The surface this nanobody covers is made almost entirely of loops. It offers exposed backbone, a patch of proline and aromatic rings, and several charged side chains. The target is an SGNH/GDSL hydrolase family protein from a Chloroflexota bacterium.

Target sequence: MDKYDMQNLGMNSNYGSTTTEMLTYSPAIDALYAASRKNIIVVLEGLNDWGSGVSSDKAYQNLADYCKARKDKGYKVVIVTLIGVAGEQPFPVAEFEKHQQFVNTAIRKNWQNYADALADVATDPNIGTNRAELTEYYQSDGRHLSPKGAEIIAQIVKNAVIKL

Starting nanobody: QVQLAESGGGLVQAGGSLRLSCAASGRTSGIDSMGWFRQAPGKERDFVAGIFVIYGTTYYADSVKGRFTITRDNYKNTLYLQMDSLKPEDTAVYYCKGYVFREDDDLYEPVWGQGTLVTVSS

Modelled complex:
């Protein structure tokens, strides 16, 4: 029987959660750790740092620190790369792309230092690239995923979790 | 629900200034970010300026940097665009857009205003 605790605060708090806010959840996540179980955490965060005054470098450092602390606690950690956006945004998408590329490049290069698996969702052509027009994979804001887009993330994350 | 109403457009000579307003009403607590877009005749709608509500971070298209300033009055729920040093190529219908989280179905919804015309004559 597969038994594990999955804590993914980033996915449920996308619209207002930053990596700085994610760090404040550390005590609550660690309190959920159960030594008799396989504890897995999937970390998907860093998109909302764009627009919040948190630099790309600080966002990445917060991700790495958070993952390392959960791994040191005994969690198996799956780190997830940042998706793209679609449609008209309240920012120049090319500048957002620099944020996305900085964080994703750093994750891809270094994830083994602080995580147990990589879910590289940004390789998917439907949710990993930035699009000029809204697509069926996004909600109307072009930032949050539709159910169809969420299925893509779910499958990639599942594939990473199975390898643990 | 959120409604947006733009005002402040008009005819102005090149080199002049205008201030656009976008008043937000309704359930405005869910507004995450707002922006100004413009559409010139025969052109696609282009990003002009944007702001994230909580942190106040602003963004500008390269074509307007240093000339336009976006601000928001959180108490009045009103977005402003101060447009200085206007050029004929700034002639367009200017639209306000809000990005709103709807708690009752956990969805994000864009809301557009009806637009306000800015004409810059040489």
């Amino acid at each position: 029987m597969d038994k594990y605790d999955m804590q993914n605060l980033g996915m449920n708090s996308n619209y207002g959660s930053t990596t700085t806010e994610m760090l404040t959840y550390s005590p609550a996540i660690d309190a959920l750790y159960a030594a008799s179980r396989k504890n897995i955490i999937v970390v998907l965060e860093g998109l909302n740092d764009w627009g919040s005054g948190v630099s790309s470098d600080k966002a990445y450092q917060n991700l790495a620190d958070y993952c390392k602390a959960r791994k040191d606690k005994g969690y198996k950690v799956v780190i997830v790369t940042l998706i793209g956006v679609a449609g008209e945004q309240p920012f120049p998408v090319a500048e957002f792309e620099k944020h996305q590329q900085f964080v994703n490049t750093a994750i891809r290069k270094n994830w083994q230092n602080y995580a147990d698996a990589l879910a590289d969702v940004a390789t998917d052509p439907n949710i990993g690239t930035n699009r000029a027009e809204l697509t069926e994979y996004y909600q109307s804001d072009g930032r949050h995923l539709s159910p169809k887009g969420a299925e893509i993330i779910a499958q990639i994350v599942k594939n990473a979790v199975i390898k643990l | 629900q959120v409604q947006l109403a733009e005002s402040g457009g008009g005819l102005v000579q090149a080199g002049g200034s205008l201030r656009l307003s976008c008043a937000a009403s309704g359930r405005t607590s869910g507004i995450d970010s707002m922006g100004w877009f413009r559409q010139a005749p025969g052109k696609e709608r282009d990003f002009v300026a944007g702001i994230f509500v909580i942190y106040g971070t602003t963004y500008y298209a390269d074509s307007v940097k240093g000339r336009f300033t976006i601000t928001r009055d959180n108490y009045k729920n009103t977005l402003y665009l101060q447009m200085d040093s206007l050029k004929p190529e700034d002639t367009a219908v200017y639209y306000c857009k809000g990005y709103v989280f709807r708690e009752d179905d956990d969805l994000y919804e864009p809301v557009w205003g009806q637009g306000t015309l800015v004409t810059v004559s040489s």

Numbering is sequential along each chain and follows no antibody scheme. All structures are predictions, and every change in binding is computed from them rather than measured.

At the start, the binder's CDR2 and framework Phe47 cover target Trp50 to Ser52 and Pro90 to Pro92. CDR3 reaches target Tyr15, Glu88 to Pro90, and the loop from Gln139 to His144. Binder Asp32 and Arg45 form salt bridges with target Arg143 and Glu88, respectively. Each candidate is made from the best design so far, the parent.

## Candidate 1: T57F

The T57F variant looks, in prediction, like a far worse binder than the parent. Thr57 in CDR2 rests against target Gly51 and hydrogen-bonds to its backbone. The mutant has no reliable pose, plausibly because phenylalanine removes the hydroxyl and crowds that backbone.

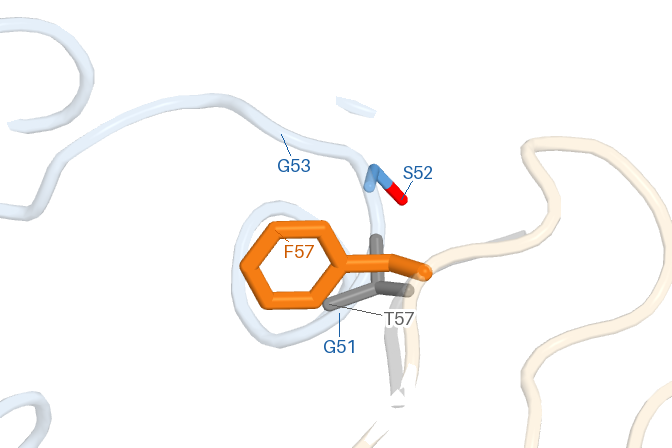
T57F beside target Gly51, Ser52 and Gly53, with the old side chain gray, the new one orange and target residues blue. Throughout, dashed lines are the polar contacts of just the one model drawn; only those that persist from model to model count as bonds in the text.

## Candidate 2: S33K+Y59N

The binder with S33K+Y59N is predicted to underperform the parent badly. Ser33 in CDR1 touches target Pro90 and hydrogen-bonds to Arg143. Tyr59 in CDR2 lies across target Trp50, Gly51, Phe91 and Pro92, bonding to the Gly51 backbone. No convincing complex emerges: lysine may repel the arginine, and asparagine may cover too little of the patch.

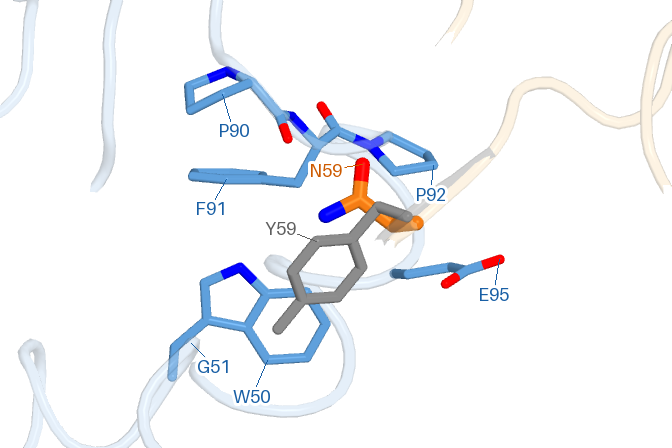
Y59N laid onto the parent's pose, near target Trp50, Gly51, Phe91 and Pro92.

## Candidate 3: S33D+Y59T

The S33D+Y59T mutant is expected to bind much less avidly than the parent. Aspartate could in principle complement target Arg143, yet the pose is again uncertain. Both this pair and the last remove the binder's Tyr59 ring, which makes that loss a suspect, though neither isolates it.

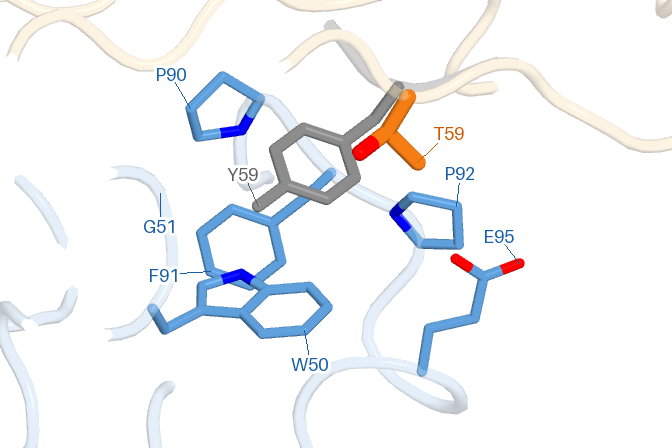
Y59T laid onto the parent's pose, near target Trp50, Gly51, Phe91 and Pro92.

## Candidate 4: L107R

L107R appears to impair modelled binding severely. Leu107 in CDR3 leans on target Gln139, whereas the arginine cannot be placed with confidence. A long, charged side chain may suit this spot poorly, but the modest original contact hardly explains so large a drop.

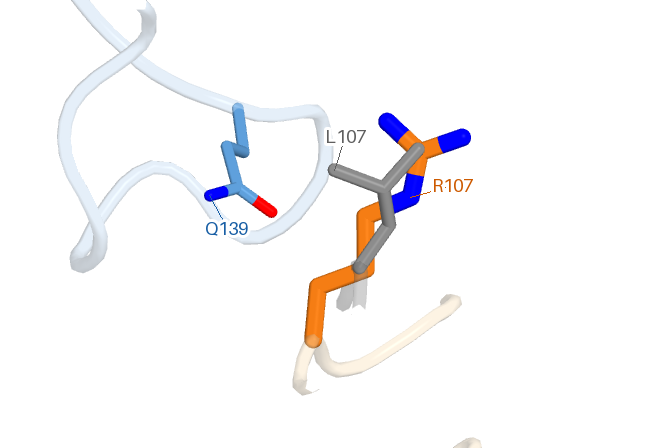
L107R beside target Gln139.

## Candidate 5: G50F

The predicted consequence of G50F is greatly weakened binding. Gly50 in CDR2 only grazes target Pro90, and the mutant has no well-defined pose. The neighbouring binder rings of Phe47 and Phe52 already meet that proline, so there is probably no room for another.

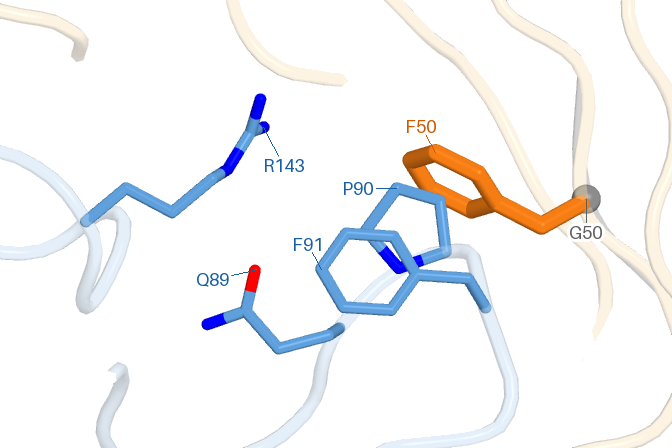
G50F laid onto the parent's pose, near target Gln89, Pro90, Phe91 and Arg143.

## Candidate 6: L107N+E109H

The L107N+E109H variant looks like a worse binder than the parent in the model. In the parent's CDR3, Leu107 contacts target Gln139 and Glu109 brushes target Ser140. Losing hydrophobic surface or negative charge could each matter, and the new contacts are too uncertain to read.

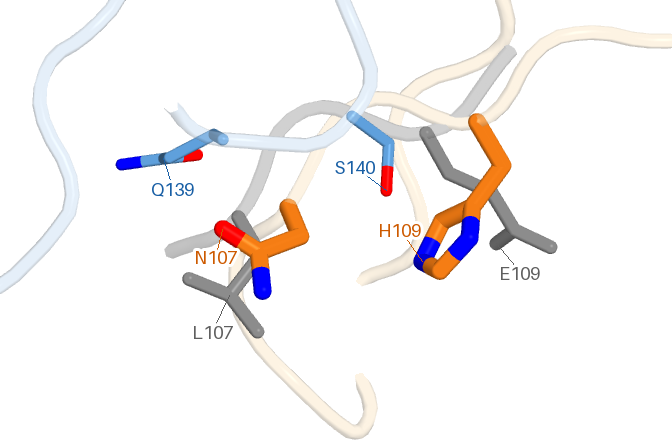
L107N+E109H beside target Gln139 and Ser140.

## Candidate 7: D106S

The D106S mutant should, by prediction, bind more avidly than the parent, and it becomes the new parent. Either side chain at this CDR3 position only skims target Gln139. Elsewhere, binder Ser33 and Phe52 lose their packing against target Pro90, and binder Phe101 leaves target Tyr15. These contacts do not explain the gain.

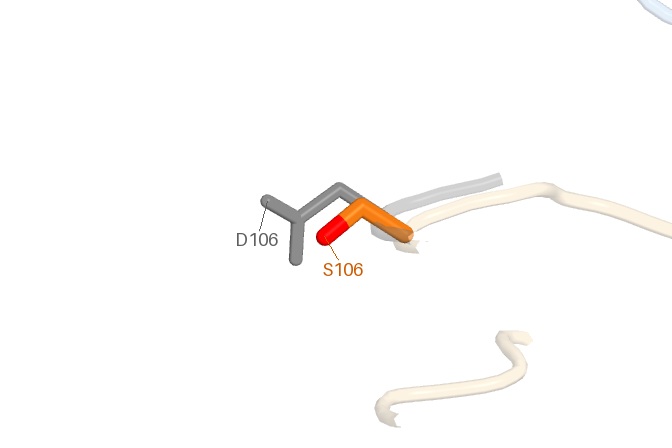
D106S, with no target residue close enough to be drawn.

## Candidate 8: D32S+Y99F

D32S+Y99F appears to impair predicted binding greatly. Asp32 in CDR1 pairs with target Arg143, while Tyr99 in CDR3 hydrogen-bonds to the target's Glu88 backbone and nestles among Gln89, Pro90, Asp141 and Arg143. The mutant keeps the ring but lacks a dependable pose, suggesting that the charge, the hydroxyl or both matter.

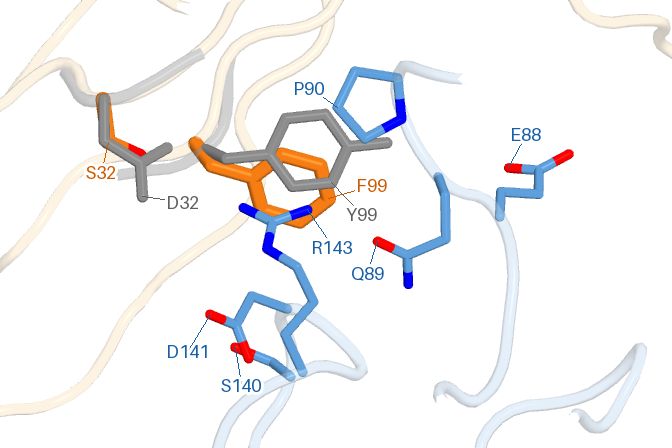
D32S+Y99F among target Glu88, Gln89, Pro90, Asp141 and Arg143.

## Candidate 9: D32G+P110N

The binder with D32G+P110N is computed to fall far short of the parent. Glycine cannot keep the salt bridge to target Arg143, and asparagine replaces a CDR3 proline that sits against target Ser140. Either mutation could also loosen its loop, and the binder's placement becomes unclear.

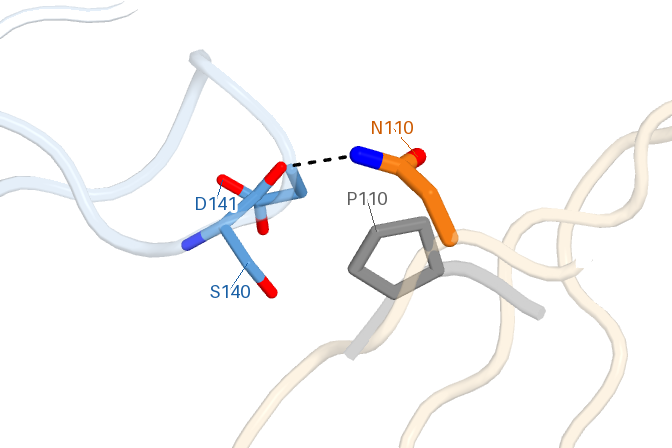
P110N beside target Ser140 and Asp141.

## Candidate 10: I54R

The modelled consequence of I54R is strengthened binding. Ile54 in CDR2 has no lasting contact with the target, but arginine reaches target Glu21 for a salt bridge and hydrogen-bonds to the Gly16 backbone. Its length and charge seem to recruit polar groups that isoleucine cannot use. The parent now carries D106S+I54R.

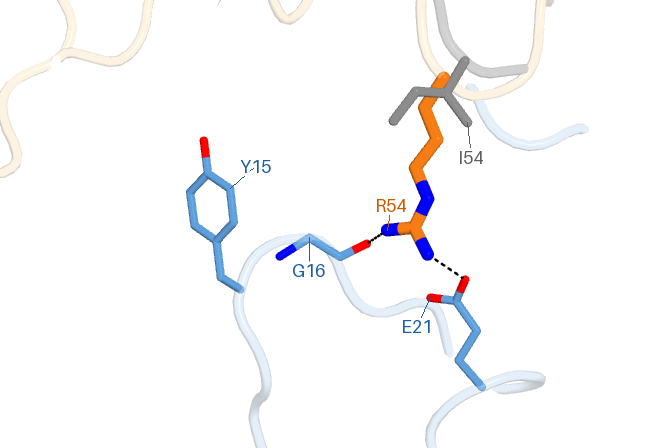
I54R near target Tyr15, Gly16 and Glu21.

## Candidate 11: F52Y+S106L

The F52Y+S106L variant is predicted to be a much worse binder than the parent. Phe52 in CDR2 fits against target Gly51 and Phe91, while binder Ser106 makes no steady contact. No trustworthy pose results. The added hydroxyl may be hard to bury, or leucine may disturb CDR3.

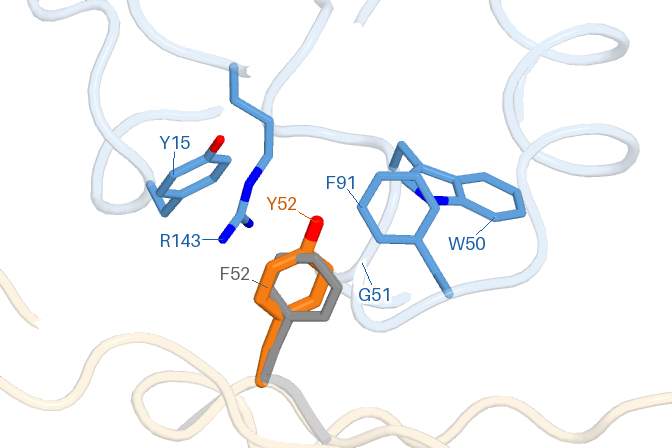
F52Y among target Tyr15, Trp50, Gly51, Phe91 and Arg143.

## Candidate 12: Y55N

The binder with Y55N is expected to underperform the parent by a wide margin. In this parent, Tyr55 of CDR2 lies on target Thr18 and Ser52 and hydrogen-bonds to Glu21. Asparagine is probably too short to span those partners, although its own position is unresolved.

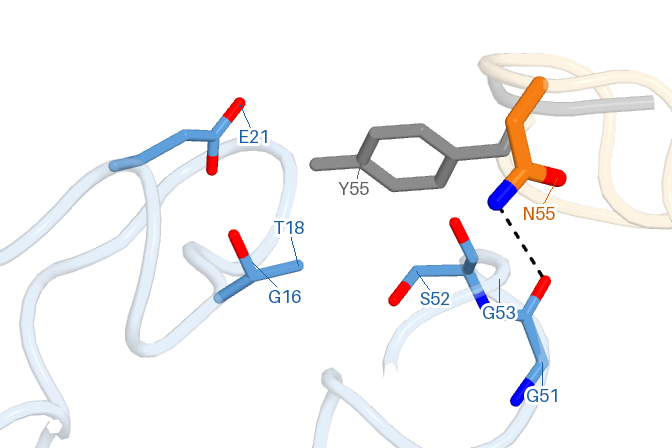
Y55N near target Thr18, Glu21 and Ser52.

## Candidate 13: R54G+T57S

The R54G+T57S mutant should bind far less avidly than the parent, according to the model. Glycine gives up the arginine's links to target Gly16 and Glu21. Serine keeps a hydroxyl that could reach target Gly51 but lacks threonine's methyl group. The pose is doubtful, and the two effects cannot be separated.

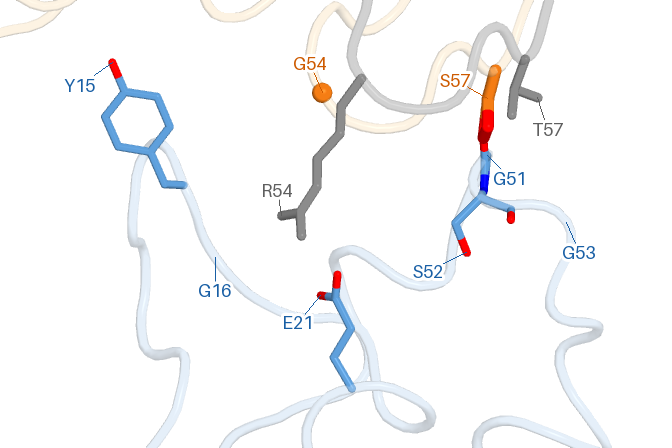
R54G+T57S near target Gly16, Glu21, Gly51 and Ser52.

## Candidate 14: F101L

F101L appears to impair computed binding sharply. Phe101 in CDR3 is back against target Tyr15 in this parent, and leucine keeps that contact. Binder Leu107 gains contact with target Gln139, but hydrogen bonds are lost from binder Tyr59 to target Gly51 and from the binder's Tyr108 backbone to target Gln139. The flat ring may help seat the wider interface.

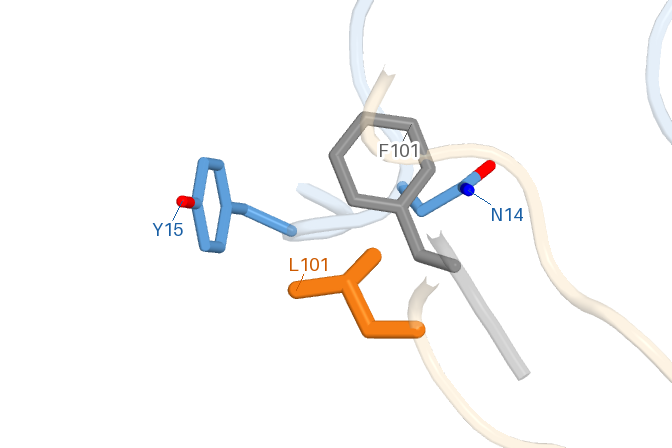
F101L beside target Asn14 and Tyr15.

## Candidate 15: F101W

The expected consequence of F101W is much weaker binding. Tryptophan fails to hold the contact with target Tyr15, and binder Tyr99 comes off target Arg143, although binder Leu107 again meets target Gln139. Aromatic character alone seems insufficient, perhaps because the double ring is too large.

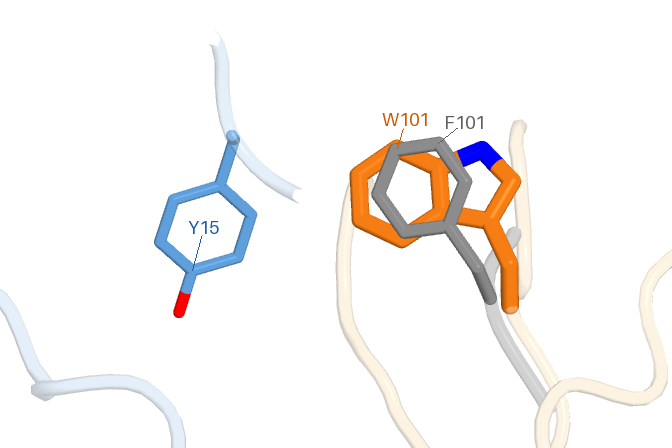
F101W beside target Tyr15.

## Candidate 16: R54H

The R54H variant looks like a far poorer binder than the parent in prediction. Histidine retains neither the salt bridge to target Glu21 nor the bond to Gly16, and binder Tyr99 loses contact with target Arg143. Since histidine is shorter and mostly neutral, this supports a need for arginine's reach and charge.

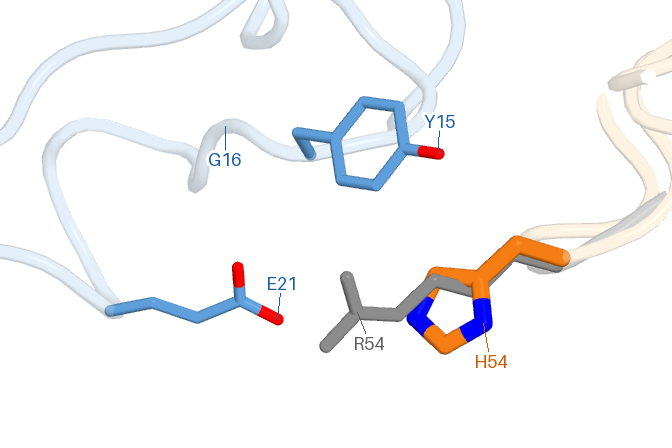
R54H near target Tyr15, Gly16 and Glu21.

## Candidate 17: F101Y+P110A

The binder with F101Y+P110A is predicted to outbind the parent, and both mutations are carried forward. Tyr101 keeps a single ring against target Tyr15. Where Pro110 simply touches target Ser140, Ala110 makes a backbone hydrogen bond to it, plausibly through the amide hydrogen that proline lacks. Binder Tyr108 loses its own backbone bond to Ser140 and gains packing against target Gln139. Neither mutation can be credited alone.

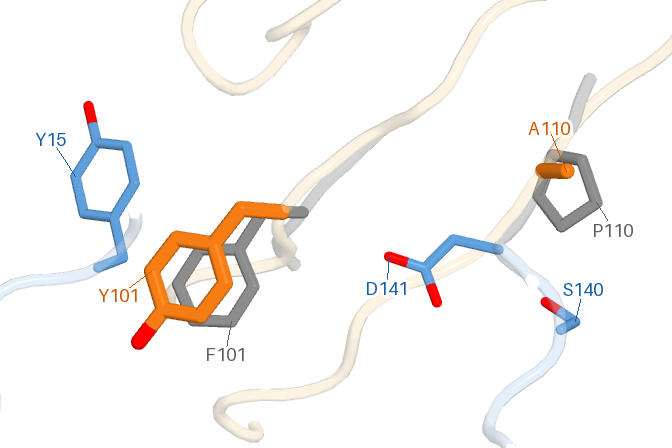
F101Y+P110A near target Tyr15, Ser140 and Asp141.

## Candidate 18: D32G+F52A

The D32G+F52A mutant is expected to bind far less avidly than the parent. It removes both the charge that pairs with target Arg143 and the ring that covers target Gly51 and Phe91. Either loss could explain why no credible pose remains.

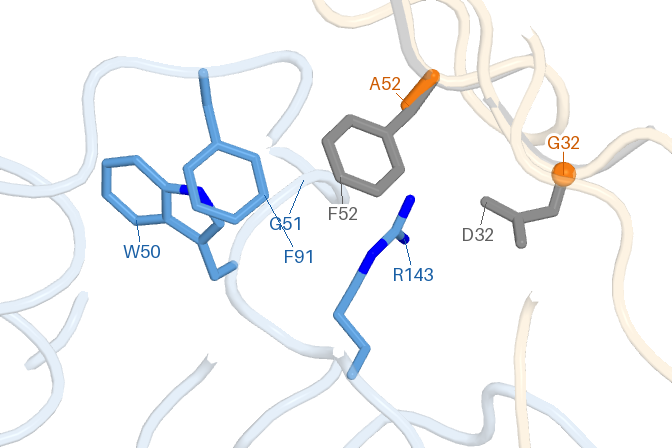
D32G+F52A laid onto the parent's pose, near target Trp50, Gly51, Phe91 and Arg143.

## The resulting design

The best design overall is candidate 17, carrying I54R+F101Y+D106S+P110A. Its interface is confidently modelled, and it is predicted to bind far better than the starting nanobody.

Final sequence: QVQLAESGGGLVQAGGSLRLSCAASGRTSGIDSMGWFRQAPGKERDFVAGIFVRYGTTYYADSVKGRFTITRDNYKNTLYLQMDSLKPEDTAVYYCKGYVYREDDSLYEAVWGQGTLVTVSS

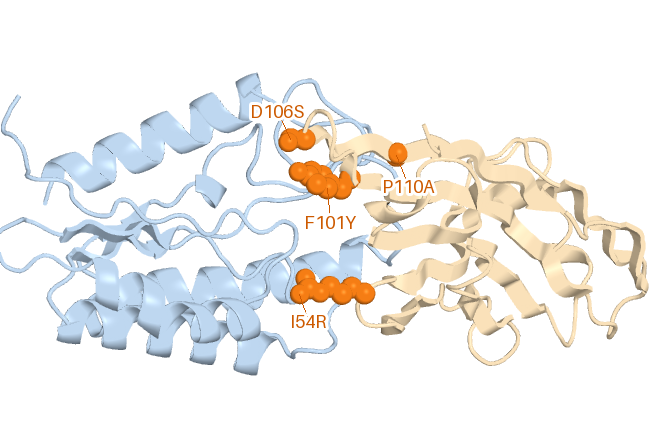
The whole final complex, with the target pale blue, the binder pale orange and the side chains of I54R+F101Y+D106S+P110A as orange spheres.

The predictions favor a binder that lays aromatic rings over these loops. Binder Phe47, Phe52 and Tyr59 cover the patch around target Phe91, binder Tyr55 and Tyr99 combine packing with hydrogen bonds, and binder Tyr108 spans target Tyr15 and His144. Complementary charges accompany them, with binder Asp32, Arg45 and Arg54 facing target Arg143, Glu88 and Glu21, respectively.

Single mutations give the clearest support for a long cation at binder position 54, tyrosine at 55, the small, polar threonine at 57 and, for unclear reasons, serine over aspartate at 106. Position 101 does best with a single aromatic ring, and tyrosine there is favored together with alanine at 110. Evidence for binder Asp32, Ser33, Phe52, Tyr59 and Tyr99 comes only from paired mutations, and the framework contacts are untested. The predictions argue against bulky rings at 50 or 57, arginine at 107, leucine or tryptophan at 101, and shortening the side chains that reach target Glu21.